# Designing a minibinder against a Bacilli dihydrofolate reductase

The target was a dihydrofolate reductase from Bacilli, and the starting design was a 63-residue minibinder with three helices.

Target sequence: MISFIWAMDEKGVMGKENGLPWRLPADLKFFKETTMGHPIVMGRRTYESIGKPLPGRENIIITRDQNYEAAGCTVVHSVEELVERAKREEELFITGGAEIFKQMLPYADRLYVTLICHSFEGDTFFPDGIEWGEWQLISEKQGERNEKNPYEYYFRIYDRK

Starting design: QELPFTVEEVEEIAEDLNFSELKEFMKKVKEEIEKLPEEEREKYEKEIEEIFFDQLFYLAARQ

Helix 3 of the binder made most of the interface. Its Phe57 sat among the target's Phe31, Ile40, Met42, Thr46, Ile50, Leu54 and Thr95, while its Tyr58 lay against Leu20 and Leu28 and hydrogen-bonded to Asp27. Salt bridges joined the binder's Glu49 to the target's Lys52, Asp54 to Lys32 and Arg57, and Arg62 to Asp27. Helix 1 of the binder reached the target's Arg23, Pro25 and Lys148.

All structures and binding effects here were computed, and however plausible, none was measured. Each round made changes to the binder on the template, meaning the best design up to that point.

## 1. Phe53Leu/Arg62Asn

This pair was predicted to be helpful and became the template. In helix 3, Leu53 kept the contact that phenylalanine had made with the target's Lys52. In the tail, Arg62 had touched the target's Trp6 and Leu20 and paired with Asp27, whereas the shorter Asn62 rested on Met14. The binder's Gln55 also loosened from the target's Leu28. The salt bridge was evidently dispensable, though the contacts did not explain the gain.

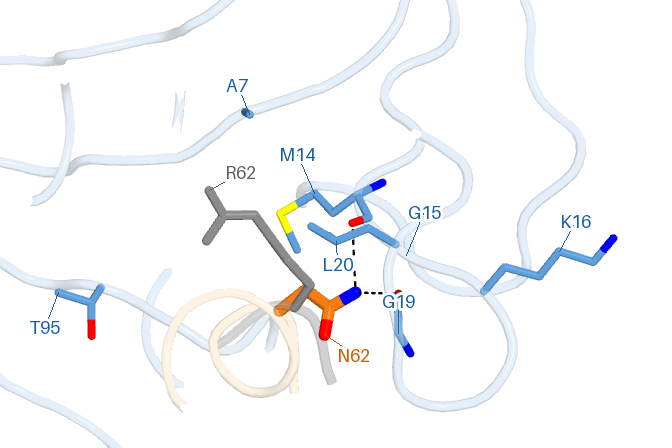
Arg62Asn near the target's Met14 and Leu20, with the old side chain gray, the new one orange and target residues blue. Each close-up shows one of several predicted models, with close polar atoms joined by dashes; the discussion ignores those that don't recur across predictions.

## 2. Phe57Met/Ala60Leu

The prediction was that these changes were harmless, with no gain, so the template stayed. Met57 retained most of phenylalanine's partners on the target, including Phe31, Met42 and Ile50, but lost Thr46. Leu60 reached the target's Asn18 and Ser49, where alanine had made only glancing contact. A long, flexible hydrophobic side chain could apparently stand in for the ring.

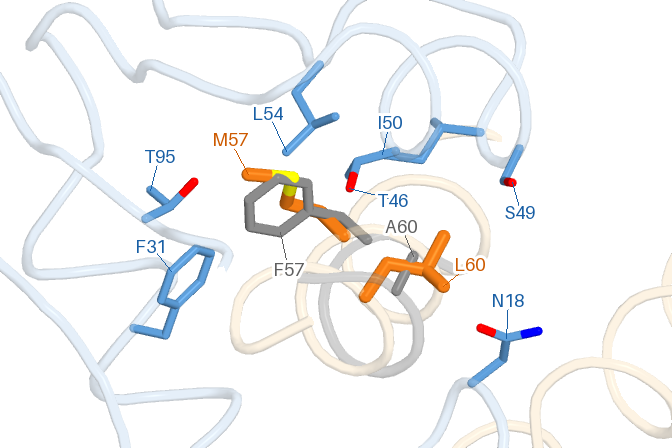
Phe57Met/Ala60Leu among the target's Asn18, Phe31, Ser49 and Ile50.

## 3. Asp54Gln/Gln55Leu

These helix 3 changes were predicted to be neutral and were not kept. Gln54 gave up aspartate's salt bridges to the target's Lys32 and Arg57, but still lay against the former and hydrogen-bonded to the latter. Leu55 made firmer contact with the target's Leu28. Either the charge mattered little or the added packing offset its loss.

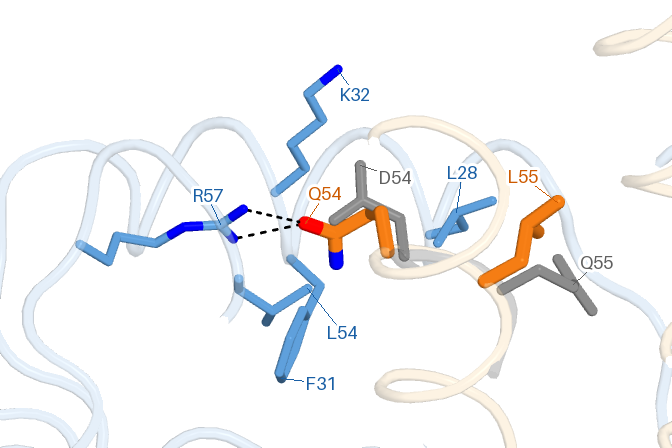
Asp54Gln/Gln55Leu beside the target's Leu28, Lys32 and Arg57.

## 4. Leu53Phe/Leu59Asp

Predicted to be harmful, this pair was dropped. Phe53 touched the target's Lys52 just as leucine had. Leu59 had only brushed the target's Asn18 and Gly19, and Asp59 formed a new salt bridge with Arg23. Together with round 1, this suggested that leucine suited position 53 better than phenylalanine, although the aspartate could also have been responsible.

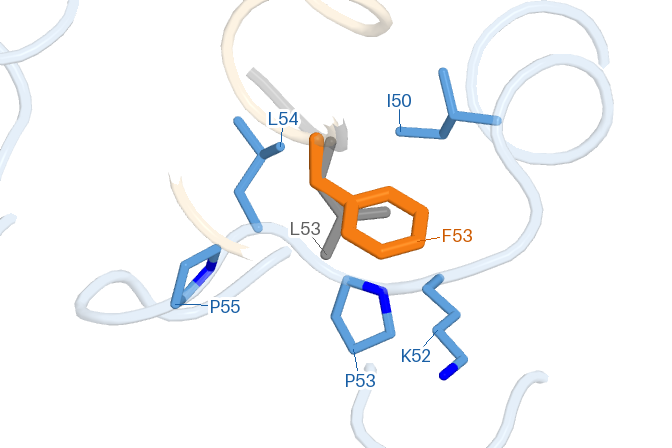
Leu53Phe beside the target's Lys52, Pro53 and Pro55.

## 5. Phe57Val/Ala61Glu

The combination was predicted to be harmful, and the template was retained. The binder could no longer be placed reliably, so its new contacts were unknown. Valine was probably too short to fill the hydrophobic pocket that Phe57 had occupied. Glutamate also brought bulk and charge to a tail position where alanine had lain close to the target's Thr46, Thr95, Gly96 and Gly97.

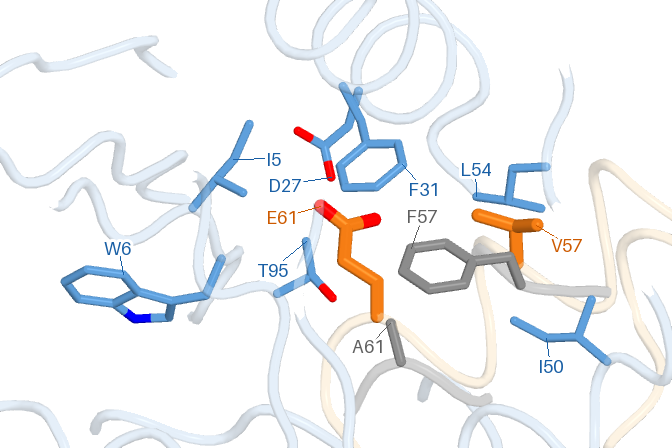
Phe57Val/Ala61Glu with the target's Phe31, Ile50, Leu54 and Thr95.

## 6. Ala60Val/Asn62Glu

These tail changes were predicted to be harmless but offered no advantage, and were left behind. Val60, like alanine, only skimmed the target around Thr46 and Ser49. Glu62 kept asparagine's contact with the target's Met14 and added a hydrogen bond to the backbone of Ala7. That bond may merely have repaid the cost of taking a charge out of water.

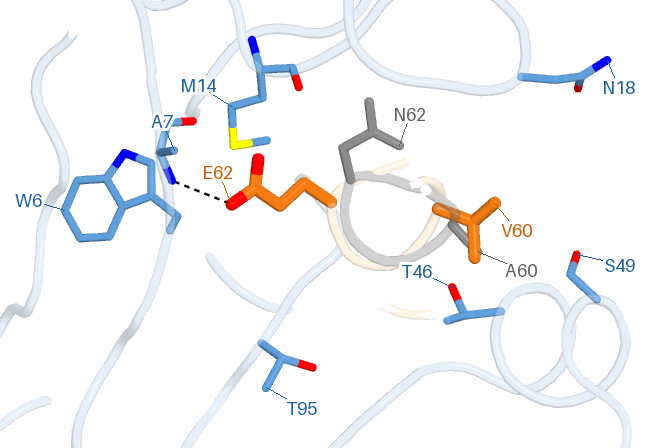
Ala60Val/Asn62Glu near the target's Ala7, Met14, Thr46 and Ser49.

## 7. Asp16Glu/Asn62Thr

No difference was predicted, and the template stood. In helix 1, Glu16 preserved the salt bridge that aspartate made with the target's Arg23, while Thr62 rested on Met14 as asparagine had. Both changes conserved the local chemistry, which probably explained the tie.

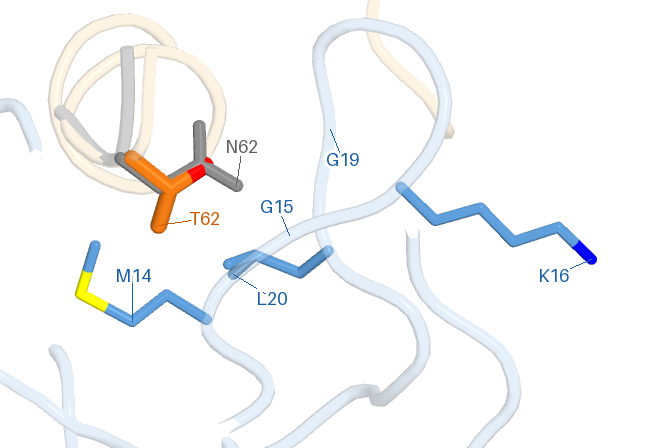
Asn62Thr next to the target's Met14, Gly19 and Leu20.

## 8. Asp54Val/Gln55His

The two changes were predicted to be helpful and were carried forward. Val54 traded the salt bridges to the target's Lys32 and Arg57 for nonpolar contact with its Leu28, Lys32 and Leu54. His55 settled onto the target's Leu28, which glutamine had scarcely reached. The binder's Leu53, Tyr58 and Ala60 also gained contacts with the target's Pro55, Phe31 and Ile50, respectively, although Phe57 lost Thr46. Broader packing along helix 3 was a plausible cause, but neither change could be credited alone.

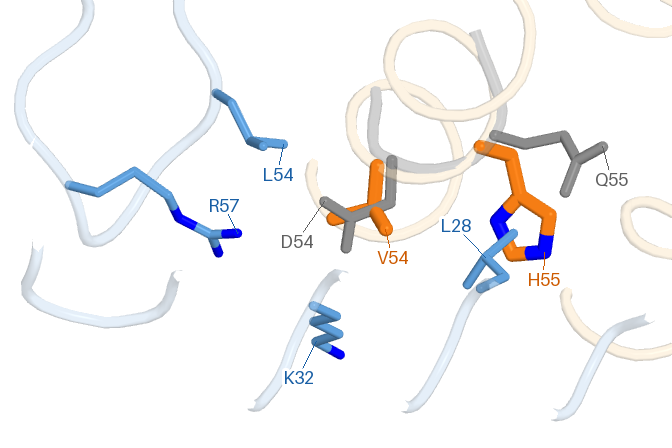
Asp54Val/Gln55His beside the target's Leu28, Lys32, Leu54 and Arg57.

## 9. Glu12Gln/Leu56Met

This round was predicted to be neutral, so neither change was adopted. In helix 1, Gln12 made a backbone hydrogen bond with the target's Lys148, which glutamate had only grazed in the template. Met56 covered the target's Ile50 as leucine had, while the binder's Ala60 slipped off it. Either flexible nonpolar side chain seemed adequate at position 56.

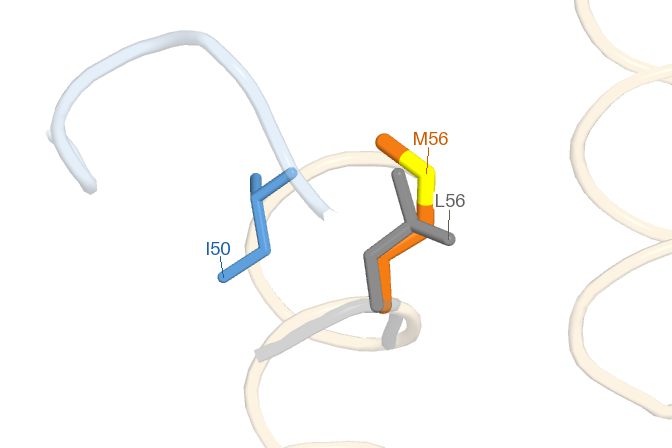
Leu56Met against the target's Ile50.

## 10. Glu15Asn/Tyr58Arg

A harmful effect was predicted, and the pair was discarded. Asn15 stayed on the target's Pro25 and also touched Arg23. Arg58 turned tyrosine's hydrogen bond with the target's Asp27 into a salt bridge and reached Trp6, keeping Leu28 and Phe31 but losing Leu20. The likelier cause lay here: tyrosine offered both a ring for the nonpolar walls and a hydroxyl for the acid, whereas arginine put a charge in largely hydrophobic surroundings.

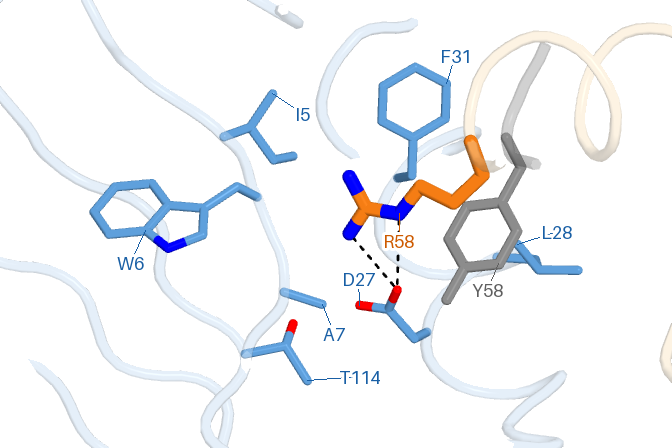
Tyr58Arg among the target's Trp6, Asp27, Leu28 and Phe31.

## 11. Glu49Ile/Gln63Asp

These changes were predicted to be harmful and went no further. Ile49 lost glutamate's salt bridge to the target's Lys52 and found no lasting partner. At the binder's C-terminus, Gln63 had lain against the target's Asn18 and Gly19 and hydrogen-bonded to the Gly19 backbone, but Asp63 merely brushed Arg45. Either loss of a polar contact could have accounted for the result.

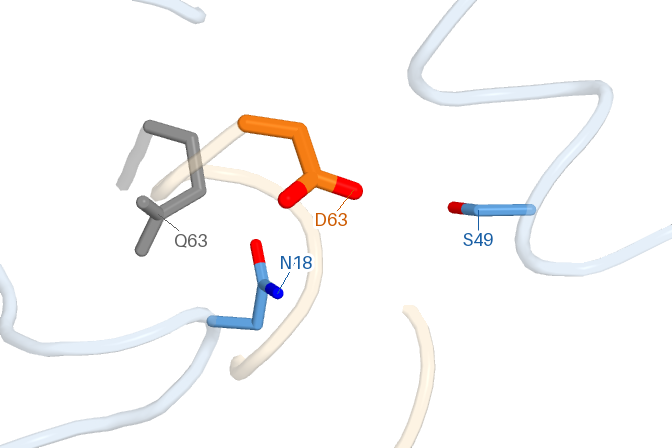
Gln63Asp near the target's Asn18 and Ser49, with the old binder overlaid on the new pose.

## 12. Met26Tyr/Val54Asp

The pair was predicted to be harmless, without improving on the template, which stayed. Position 26, in helix 2, had no persistent target contact as either residue. Asp54 regained the salt bridges to the target's Lys32 and Arg57 and gave up valine's contacts with its Leu28 and Leu54. Unless Tyr26 masked a loss, the two chemistries were about equal here, hinting that His55 had mattered in round 8.

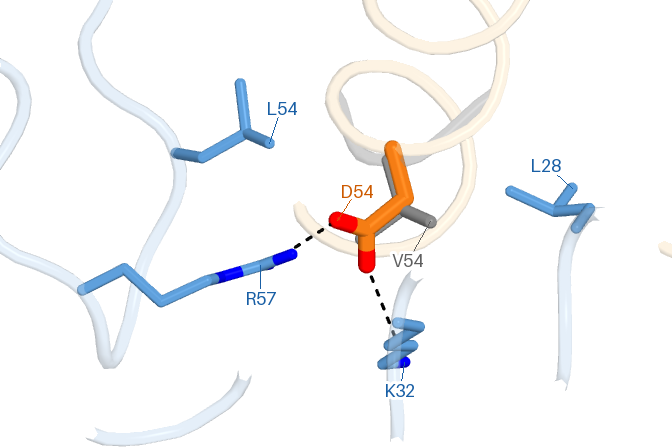
Val54Asp beside the target's Leu28, Lys32, Leu54 and Arg57.

## 13. Leu53Thr/Tyr58Lys

This combination was predicted to be severely harmful and was rejected. No dependable binding pose emerged. Threonine shortened the side chain that had covered the target's Lys52 and Pro55, and it favors helices less than leucine does. Lysine removed the ring that had fitted among the target's Leu20, Leu28 and Phe31. As in round 10, a positive charge seemed a poor substitute for Tyr58, though Thr53 may have shared the blame.

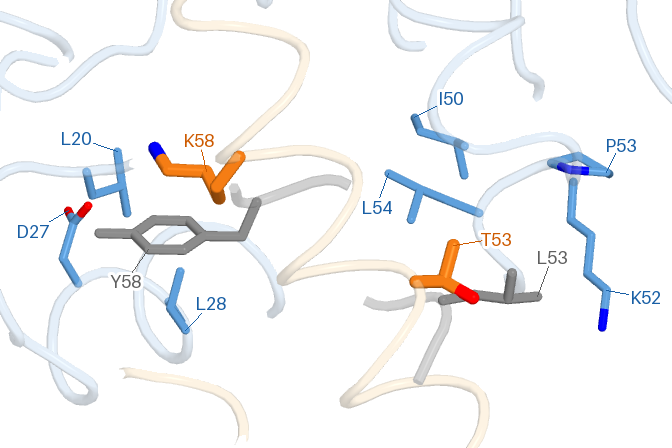
Leu53Thr/Tyr58Lys with the target's Leu20, Asp27, Leu28 and Lys52.

## 14. Leu17Glu/Ala61Glu

Together, the two glutamates were predicted to be harmful, and the template held. Loop residue 17 only grazed the target's Arg23 before and after. Glu61 went well beyond alanine's light contact, hydrogen-bonding to the target's Thr46, Thr95 and Gly97 backbone, while the binder's Gln63 lost its bond to the target's Gly19. Burying a carboxylate may have cost more than the new bonds returned. That would fit round 5, although Glu61 was never tested alone.

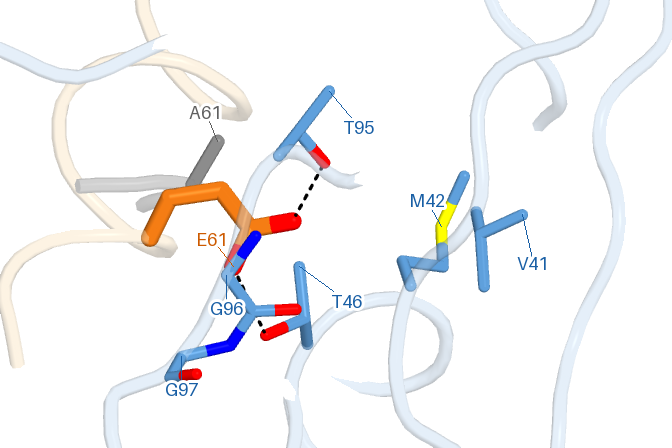
Ala61Glu among the target's Thr46, Thr95, Gly96 and Gly97.

## 15. Glu15Asp/Glu50Met

A helpful effect was predicted, making this design the template. Asp15 lay on the target's Pro25 just as glutamate had. In helix 3, Met50 kept the contact with the target's Pro55 and extended to Lys32. Methionine suits a proline ring and the hydrocarbon stem of a lysine, so it was the more likely contributor, though the changes were not separated.

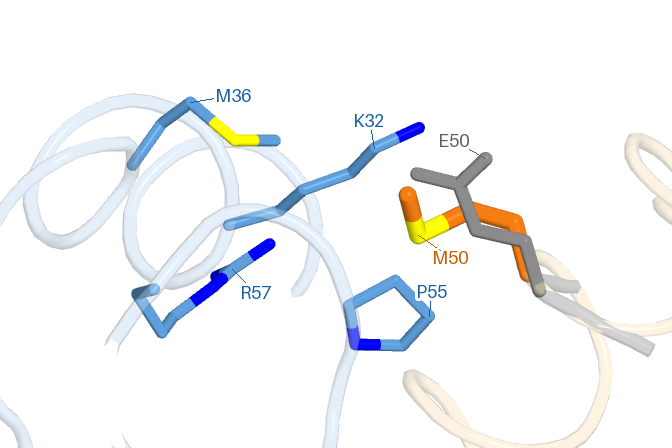
Glu50Met near the target's Lys32, Met36 and Pro55.

## 16. Met26Tyr/Ala61Pro

These changes were predicted to be helpful, and both entered the template. Tyr26 again had no lasting contact with the target. Pro61 rested on the target's Asn18, whereas alanine had lain near Thr95 and Gly97. The binder's Met50 gained the target's Met36, while its Tyr58, Ala60 and Asn62 lost Phe31, Ile50 and Met14, respectively. Proline may have stiffened the tail in a favorable position, but the contacts offered no clear explanation, and Tyr26 could have acted through the binder's fold.

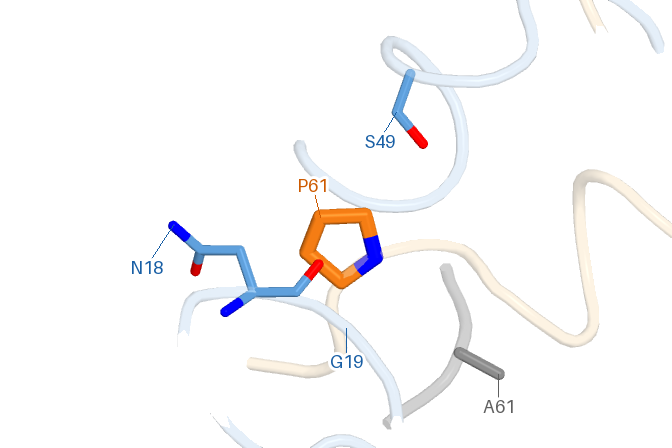
Ala61Pro near the target's Asn18, Gly19 and Ser49, with the old binder overlaid on the new pose.

## 17. Asn18Thr/Ala60Asn

The predicted effect was neutral, and the template was unchanged. The binder's loop residue 18 stayed on the fringe of the target's Arg23. Asn60 replaced alanine's faint contacts with hydrogen bonds to the target's Ser49 and Thr46 backbone, while the binder's Phe57 lost Ile40. Such bonds may have done little more than replace those made with water.

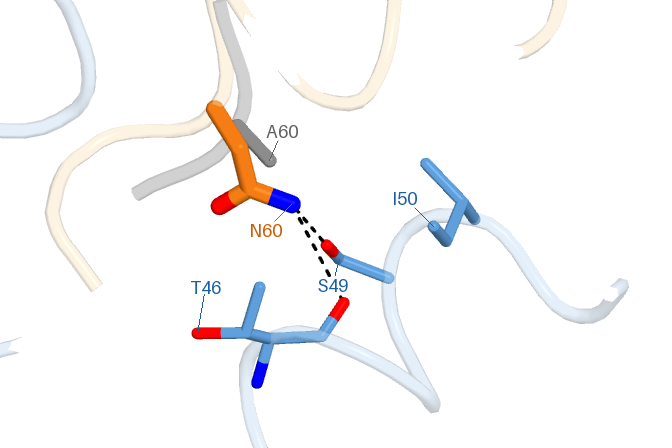
Ala60Asn beside the target's Thr46, Ser49 and Ile50.

## What the target wants from a binder

The best design came from round 16 and carried Glu15Asp/Met26Tyr/Glu50Met/Phe53Leu/Asp54Val/Gln55His/Ala61Pro/Arg62Asn. It was predicted to bind far better than the starting design, with a confidently modelled interface.

Final design: QELPFTVEEVEEIADDLNFSELKEFYKKVKEEIEKLPEEEREKYEKEIEMIFLVHLFYLAPNQ

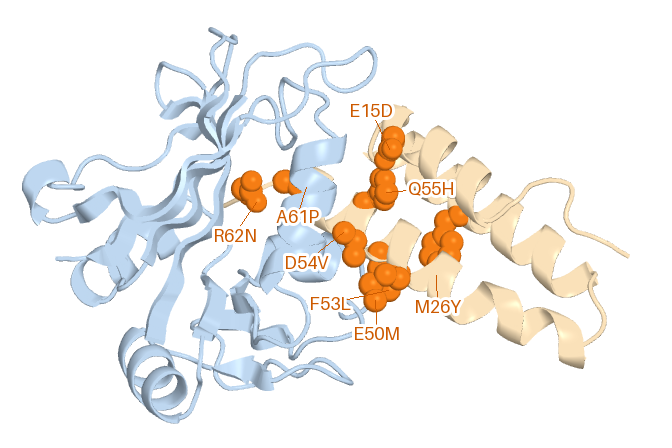
The final complex, with the target pale blue, the binder pale orange and side chains that differ from the start as orange spheres.

The predictions favored an interface carried by helix 3. Binder position 57 called for a large hydrophobic side chain, phenylalanine or methionine, in the pocket around the target's Phe31, Met42 and Ile50. Position 58 was best served by tyrosine, which combined packing on the target's Leu20 and Leu28 with a hydrogen bond to Asp27.

Around that core, the favored designs had Met50 and Leu53 over the target's Pro55, His55 on its Leu28, and leucine or methionine at 56 on its Ile50. Binder position 54 accepted valine, aspartate or glutamine. In the tail, the predictions favored a design with Pro61, while position 60 tolerated varied side chains and position 62 took asparagine, threonine or glutamate.

They disfavored designs with valine at 57, arginine or lysine at 58, glutamate at 61, phenylalanine or threonine at 53, or aspartate at 59, as well as the joint loss of Glu49 and Gln63. Because the changes came in pairs, each of these warnings remained an inference. Overall, the predictions favored covering the target's nonpolar surfaces, and an extra salt bridge or hydrogen bond was no reliable sign of improvement.